# A minibinder against the DNA repair protein RadC

The starting design is a 65-residue minibinder that sits against a helical patch and a neighbouring loop of RadC from *Sphingopyxis indica*. All structures and binding effects described here are computed, and none has been measured.

The target, possibly a single domain of RadC: MTKVDQIDEDAALARPDGFTPLSAEDEFARLLLRPHFAVTCETLVLAGFDAIERLTAVQPIEATGADRCRIAPHRWRAVLTAGTQHVLIAHNHPSGEARPSRADLDFTRKAADFLANLGIDLIDHLIFVDTGHFSFRRAGLL

The starting binder: MLRRFRQILPFESYEEYLRLSEEEKERIREKYSVKIPEDSRGRRWFVLIDRETGKIAFAALIREQ

Backbone model:
């Protein structure tokens, strides 16, 4: 095992918690998602895609108070148009903490179950901070 | 006819966009900024951003077979 091989393994292990630093963040996240989070409050974005992975809806939602991801039914209806087959959830933590809160974990599980009952796949839930983003999928939480 | 959604774009994919004439592509580029970002899995996306509003007008995964 050379030092180079060990460094590569350490780089892979540097993301066991599902975090991607800003320097490694993909262009899709940087161009399409991160611009929604240039504000100082919690903001949540729902994005819907059809069966051929074409974007069909984007619904930004300003979260209120310390309770983070709360989505009223009419907000779901705005994203769940005819043909929606996949949903992506993204929000930010102004605090700078990328790890999901207990409320984030509970919300994500309920959202995934709700969508699954409608035959819709929850692609991922991403949490944005100034230093990068956390992915529920990468962390094994979805 | 008036009930048809005829305006926005004469394509539903990157491949259809590439089949347009150069004149049609120029009209698209005058109104939209064309971006080809990659996602975290290395998949490319065809994205049009409305130059006037800054909002996403179209986004679809580029399928390579």
């Amino acid at each position: 095992m050379t030092k180079v091989d060990q460094i590569d393994e350490d780089a892979a292990l540097a993301r066991p918690d599902g975090f991607t630093p800003l320097s490694a963040e993909d262009e899709f996240a940087r161009l399409l998602l991160r611009p929604h989070f240039a504000v100082t409050c919690e903001t949540l974005v729902l994005a819907g895609f059809d069966a051929i992975e074409r974007l069909t809806a984007v619904q930004p939602i300003e979260a209120t108070g310390a309770d983070r991801c709360r989505i009223a039914p009419h907000r779901w209806r705005a994203v769940l148009t005819a043909g929606t087959q996949h949903v992506l959830i993204a929000h930010n933590h102004p605090s700078g903490e990328a790890r999901p809160s207990r409320a984030d974990l509970d919300f994500t599980r309920k959202a995934a179950d709700f969508l699954a009952n409608l035959g819709i796949d929850l692609i991922d839930h991403l949490i944005f901070v100034d230093t990068g983003h956390f992915s529920f999928r990468r962390a094994g939480l979805l | 006819m008036l009930r048809r959604f005829r305006q926005i774009l004469p394509f539903e994919s990157y491949e259809e966009y590439l089949r347009l004439s150069e004149e049609e592509k120029e009209r698209i580029r005058e109104k939209y900024s064309v971006k080809i970002p990659e996602d975290s899995r290395g998949r490319r996306w065809f994205v049009l951003i409305d130059r006037e509003t800054g909002k996403i007008a179209f986004a679809a995964l580029i399928r390579e077979q």

On the binder's third strand, Ala59 and Leu61 form backbone hydrogen bonds with target Leu55 and Glu53. From its second strand, Trp45 lies against target Phe28, Phe49 and Glu53. A binder loop, Pro37 to Ser40, covers target Asp26, Glu27, Phe28 and Leu31, while binder Glu12 and Arg43 form salt bridges with target Arg54 and Glu53.

Each step edits the best binder so far, called the reference, and is compared with it.

## The binder's central loop and third strand

What does P37K/R63K do to the starting design? Predicted binding is far weaker, and the edits are dropped. Binder Pro37 rests on target Glu27 and Leu31, whereas Arg63 only grazes the target. The variant cannot be placed reliably, but losing proline's rigid ring may loosen the binder's loop.

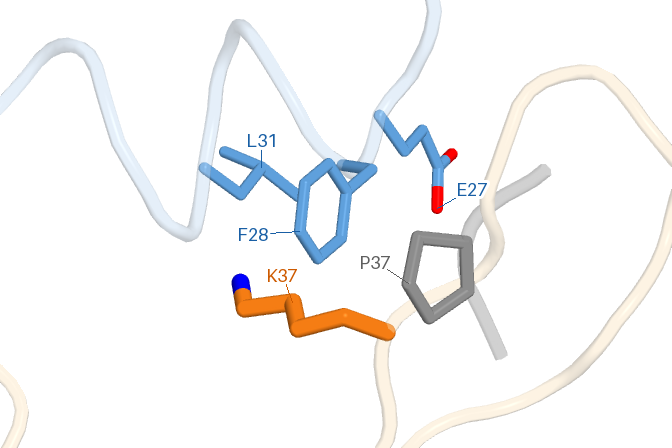
P37K beside target Glu27, Phe28 and Leu31, with the old side chain gray, the new one orange and target residues blue. Dashes in these pictures mark polar contacts in a single prediction; the text counts only contacts that most of the models share.

How does A59G/L61Q fare? It underperforms badly in silico, with no dependable pose. Both binder positions hydrogen-bond to the target through their backbones, which the new residues could do in principle. Glycine's flexibility or glutamine's polarity may unsettle the strand that presents those bonds.

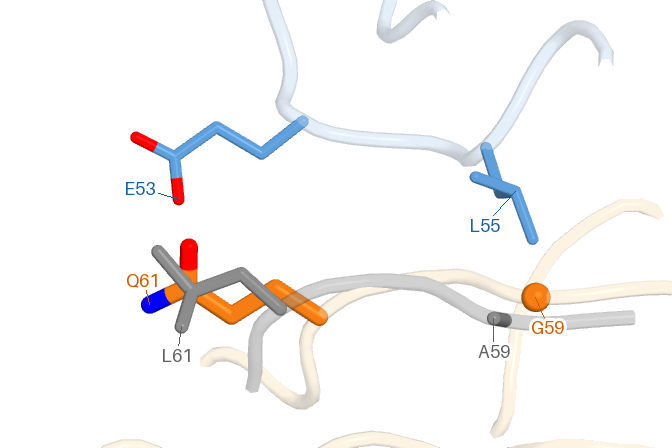
A59G/L61Q with target Glu53 and Leu55.

What follows from P37F/R63E? The pair is predicted to destabilize the complex severely, leaving its geometry uncertain. Phenylalanine is hydrophobic enough for target Leu31, but it is bulkier than proline and lacks its backbone constraint. The charge reversal at binder position 63 could also contribute.

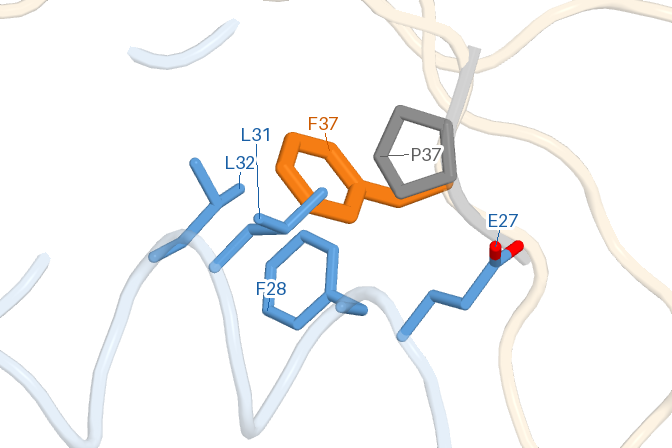
P37F laid onto the earlier design's pose, near target Glu27, Phe28, Leu31 and Leu32.

Where does S40R/R63K leave the binder? Predicted affinity is about the same, so the reference stays. Binder Arg40 keeps serine's contact with target Asp26 and reaches target Arg138, adding a salt bridge to Asp124 and a hydrogen bond to Ser135. The cost of ordering a long, charged side chain may cancel these gains. Binder Lys63 only brushes target Ile52, and its tolerance here points toward P37K as the problem in the first step.

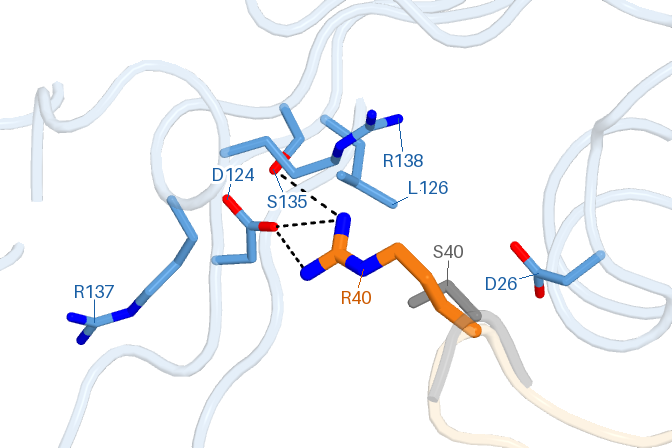
S40R among target Asp26, Asp124, Ser135 and Arg138.

What is the effect of I36H/F58S? By the model, this variant is much less likely to bind. The contacts do not explain it: before and after, binder residue 36 just skims target Glu27 and residue 58 has no lasting target contact. Replacing a large hydrophobic strand residue with serine may weaken the binder's own fold.

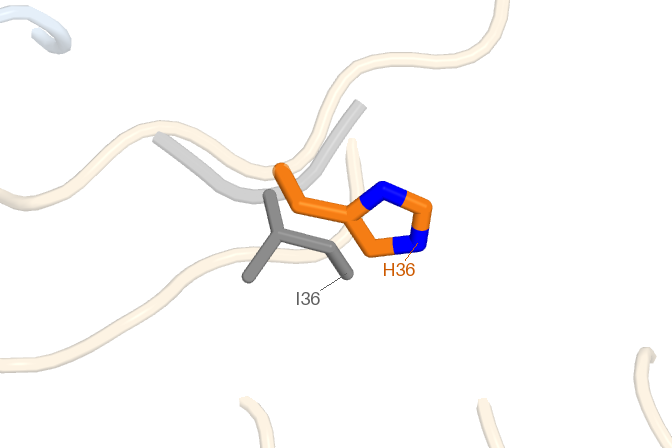
I36H, with no target residue close enough to be drawn.

How does K35R/F58L compare? Predicted binding is stronger, and this becomes the reference. Binder Lys35 has no steady partner on the target, but Arg35 forms a salt bridge with target Glu27 and lies against Leu31, although a hydrogen bond from the binder's Glu38 backbone to Glu27 is lost. Arginine plausibly suits this spot by offering a broad charged tip on an aliphatic stem. Binder Leu58 stays off the interface, and its share of the gain is unknown.

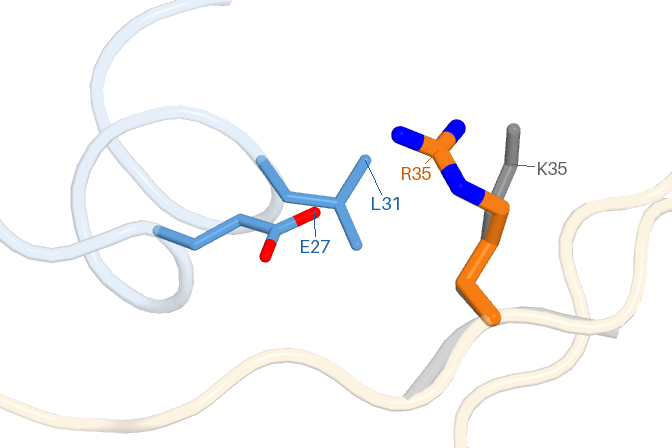
K35R with target Glu27 and Leu31.

What happens with E38R/K55F? Predicted affinity decreases, and the pair is set aside. Binder Arg38 keeps the backbone bonds to target Glu27 and Phe28 and regains the extra bond to Glu27, while Phe55, like the lysine, stays clear of the target. However, binder Arg35 loses its salt bridge and Glu12 loses its packing against target Arg54. A second arginine near Arg35 may disturb the local charge pairing.

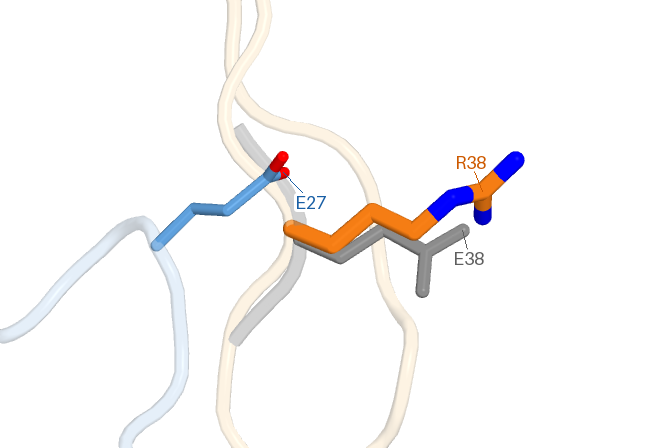
E38R next to target Glu27.

## The hydrophobic face and its edges

What does S40N/W45L bring? It falls far short of the reference in silico and has no trustworthy placement. Binder Trp45 spans target Phe28, Phe49 and Glu53, a surface that leucine is probably too small to cover. That seems the likelier cause, though asparagine also replaces binder Ser40 beside target Asp26.

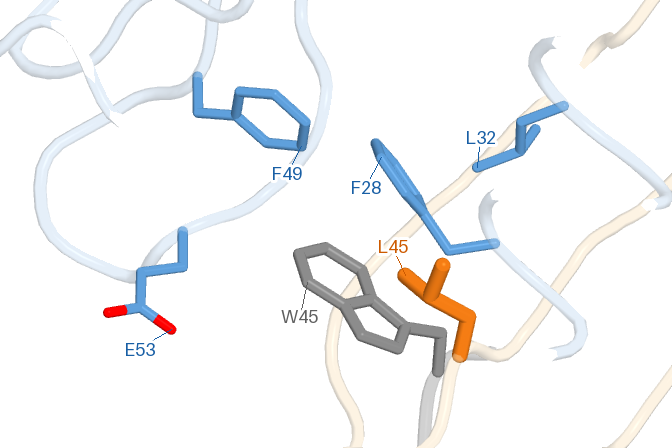
W45L facing target Phe28, Leu32, Phe49 and Glu53.

How does the complex respond to K55F/I56V? These edits are predicted to stabilize it, and both enter the reference. The pose shifts: binder Phe55 now rests on target Pro35 and His36, and Val56 settles against Leu32, which Ile56 only grazes in the previous reference. Binder Phe5 gains contact with target Ala57 and Val58, and binder Val47 with target Phe28. Since Phe55 finds no partner in E38R/K55F, the smaller valine may let its ring reach the target helix.

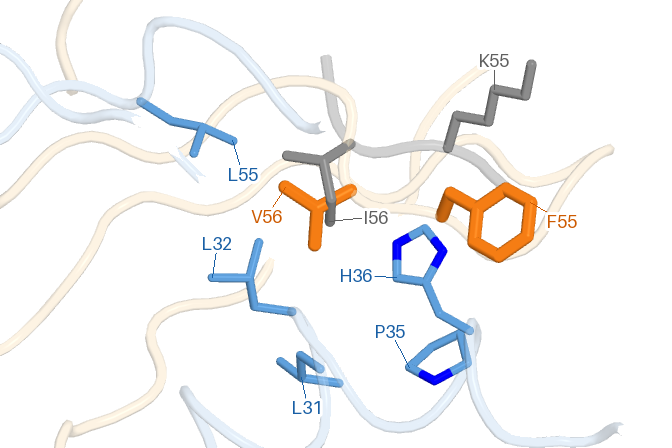
K55F/I56V with target Leu31, Leu32, Pro35, His36 and Leu55.

What comes of S40G/V56I? Predicted affinity drops sharply, and no reliable pose emerges. Glycine may slacken the binder loop where Ser40 meets target Asp26, and isoleucine's extra carbon may crowd target Leu32 in the shifted pose. This step cannot separate the two.

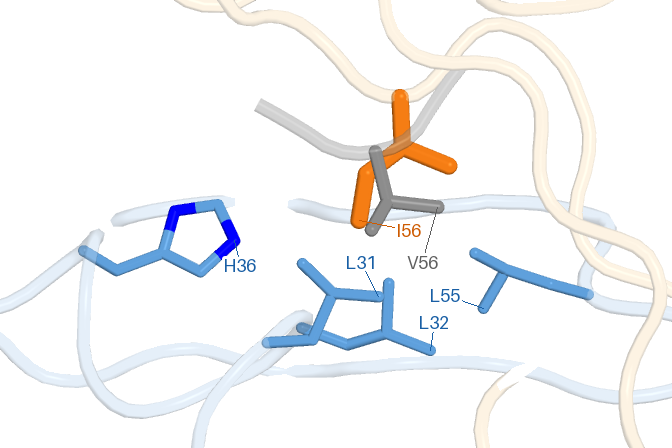
V56I near target Leu31, Leu32, His36 and Leu55.

What is the result of R6K/E12I? The variant performs about like the reference in silico and is not adopted. Binder residue 6 loses a glancing contact with target Leu55 and Thr56, and Ile12 gives up the salt bridge and packing with target Arg54. Binder Phe11 now leans on Arg54, which may compensate.

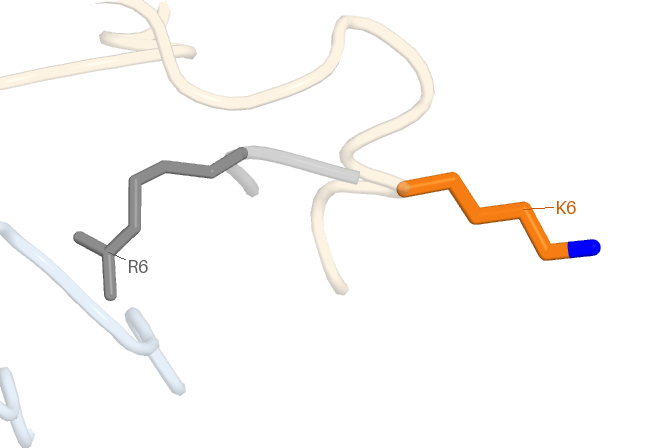
R6K, with the old binder laid onto the new pose and no target residue near enough to draw.

How does V56I/R63E turn out? Predicted binding is much weaker, with no clear docking arrangement. Binder Val56 fits against target Leu32, while Arg63 hardly reaches target Ile52. Crowding at 56 is plausible, but each edit has already appeared in a large loss, so either could be responsible.

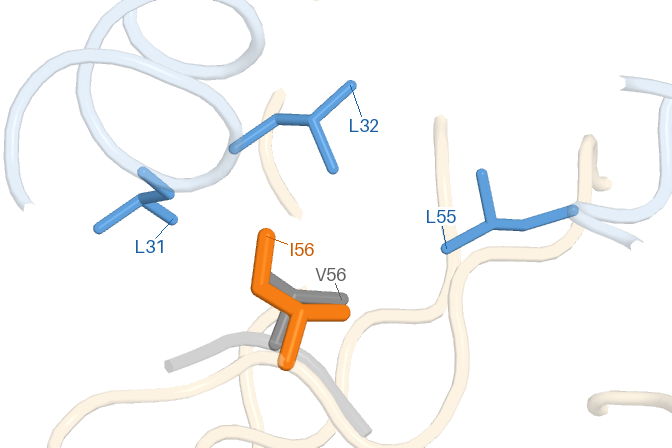
V56I laid onto the earlier design's pose, beside target Leu31, Leu32 and Leu55.

And what of V56I/A60K? The model makes this binder far less likely to bind and cannot place it with confidence. Besides enlarging the residue next to target Leu32, the step puts a long, positive side chain where binder Ala60 touches target Arg54. Both bulk and charge repulsion could count against it.

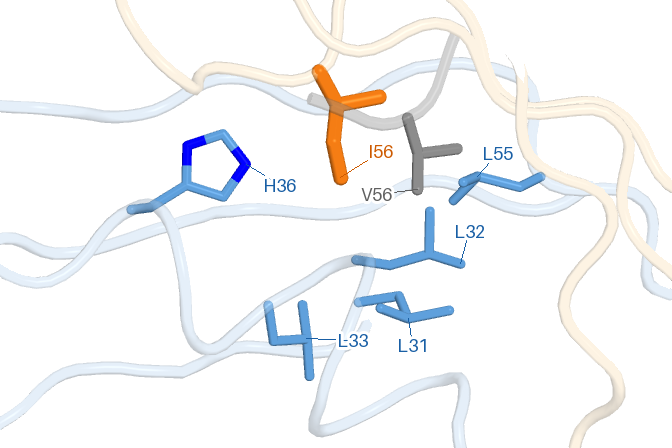
V56I among target Leu31, Leu32, Leu33, His36 and Leu55.

## The binder's N-terminal loop and the central contacts

What does F5K/A59E do? It is predicted to destabilize the complex greatly, and the new contacts are uncertain. In the reference, binder Phe5 covers target Leu55, Ala57 and Val58, and binder Ala59 is tucked against target Phe28 and Leu55. Both edits bring charge to nonpolar surfaces, which is probably most costly in the small space at 59.

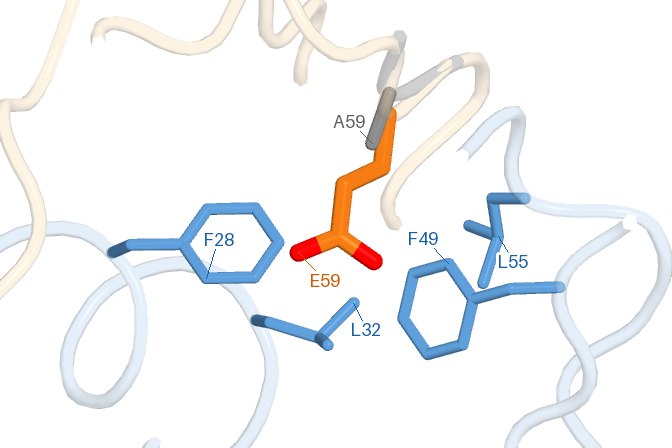
A59E laid onto the earlier design's pose, with target Phe28, Leu32, Phe49 and Leu55.

How does L2M/F5M perform? Predicted affinity is essentially unchanged, and the reference is kept. Binder residue 2 has no lasting target contact in either form, and Met5 loses phenylalanine's contacts with target Leu55, Ala57 and Val58. Those contacts therefore appear to contribute little.

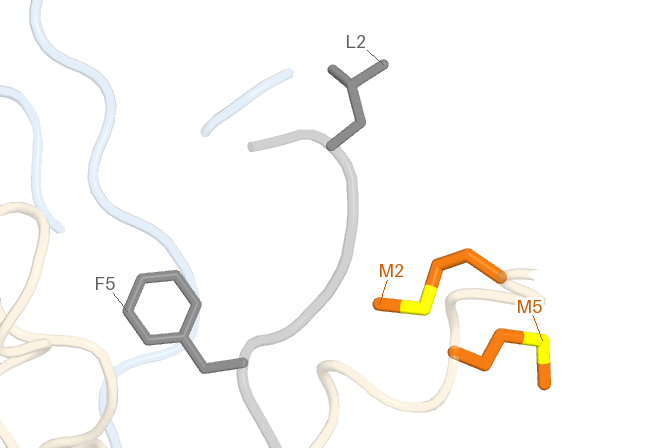
L2M/F5M, with the old binder laid onto the new pose and no target residue within drawing range.

What about L2V/F5L? By the model, it is about as likely to bind as the reference, which stays. Neither new side chain holds onto the target, while binder Arg63 gains a hydrogen bond to the backbone of target Ile52. Phe5 again looks replaceable, suggesting that the F5K/A59E loss comes from A59E or from the charge at 5.

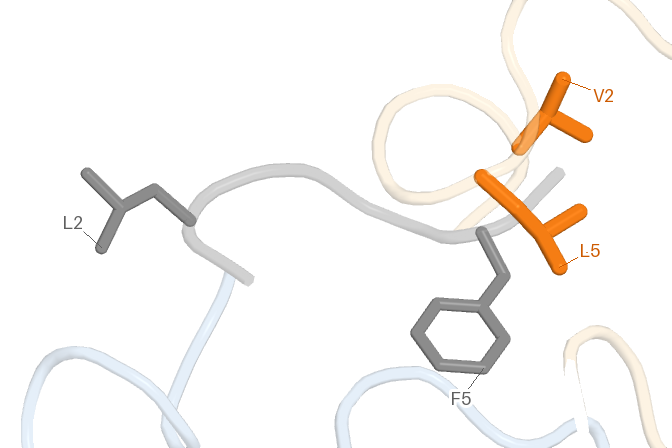
L2V/F5L, with the old binder laid onto the new pose and no target residue close enough to show.

Where does R35F/V56I lead? It underperforms heavily in silico and yields no credible pose. Phenylalanine could still cover target Leu31, but it cannot reproduce binder Arg35's salt bridge with target Glu27. Isoleucine beside target Leu32 is an equally possible cause.

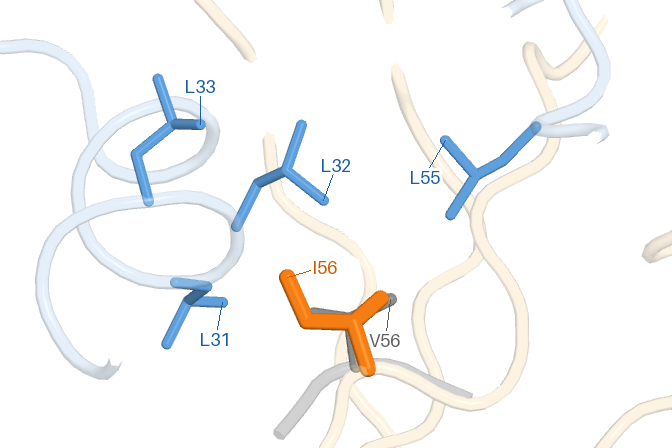
V56I laid onto the earlier design's pose, near target Leu31, Leu32, Leu33 and Leu55.

What changes with R4W/V56I? Predicted binding is far weaker. Binder Trp4, unlike the arginine, lies along target Leu55 to Val58, and Ile56 still touches target Leu32. The pose shifts, giving binder Leu2 contacts with target His36 and binder Glu38 another bond to target Glu27. Meanwhile, binder Phe5 leaves target Ala57 and Val58, and Arg35 loses its salt bridge. The added contacts apparently do not repay the altered seating.

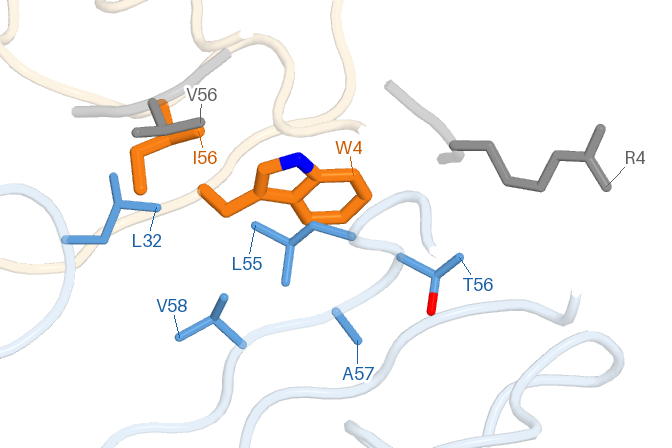
R4W/V56I, with the old binder laid onto the new pose, beside target Leu32, Leu55, Thr56, Ala57 and Val58.

## The interface as a whole

The best design carries K35R/K55F/I56V/F58L and far outperforms the starting binder in silico, with a confidently predicted interface.

Its sequence: MLRRFRQILPFESYEEYLRLSEEEKERIREKYSVRIPEDSRGRRWFVLIDRETGFVALAALIREQ

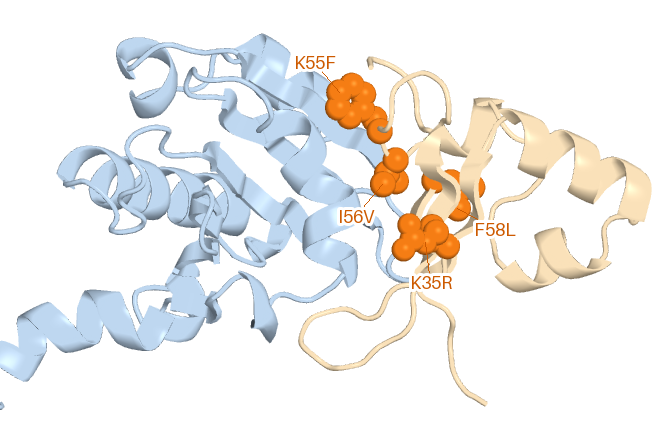
The final complex, with the target pale blue, the binder pale orange and side chains that differ from the start as orange spheres.

The predictions favor a binder whose backbone pairs with the target in two places: binder residues 59 and 61 with target Leu55 and Glu53, and binder residue 38 with target Glu27 and Phe28. The best design supports these bonds with small alanines at 59 and 60, leucine at 61 and a rigid proline at 37. Its large aromatic Trp45 covers target Phe28 and Phe49.

Along the target helix, they favor arginine at binder position 35 for target Glu27 and Leu31, phenylalanine at 55 for target Pro35 and His36, and a compact valine at 56 for target Leu32. Binder position 58 seems to need a hydrophobic residue, perhaps for folding. Because the edits come in pairs, these assignments remain inferences.

Binder Phe5 and Glu12 can lose their contacts at little predicted cost, and extra polar contacts from position 40 bring no clear gain. The predictions argue against replacing Pro37, shrinking Trp45, putting glycine, polar or charged residues into positions 58 to 61, and restoring isoleucine at 56 once Phe55 is in place.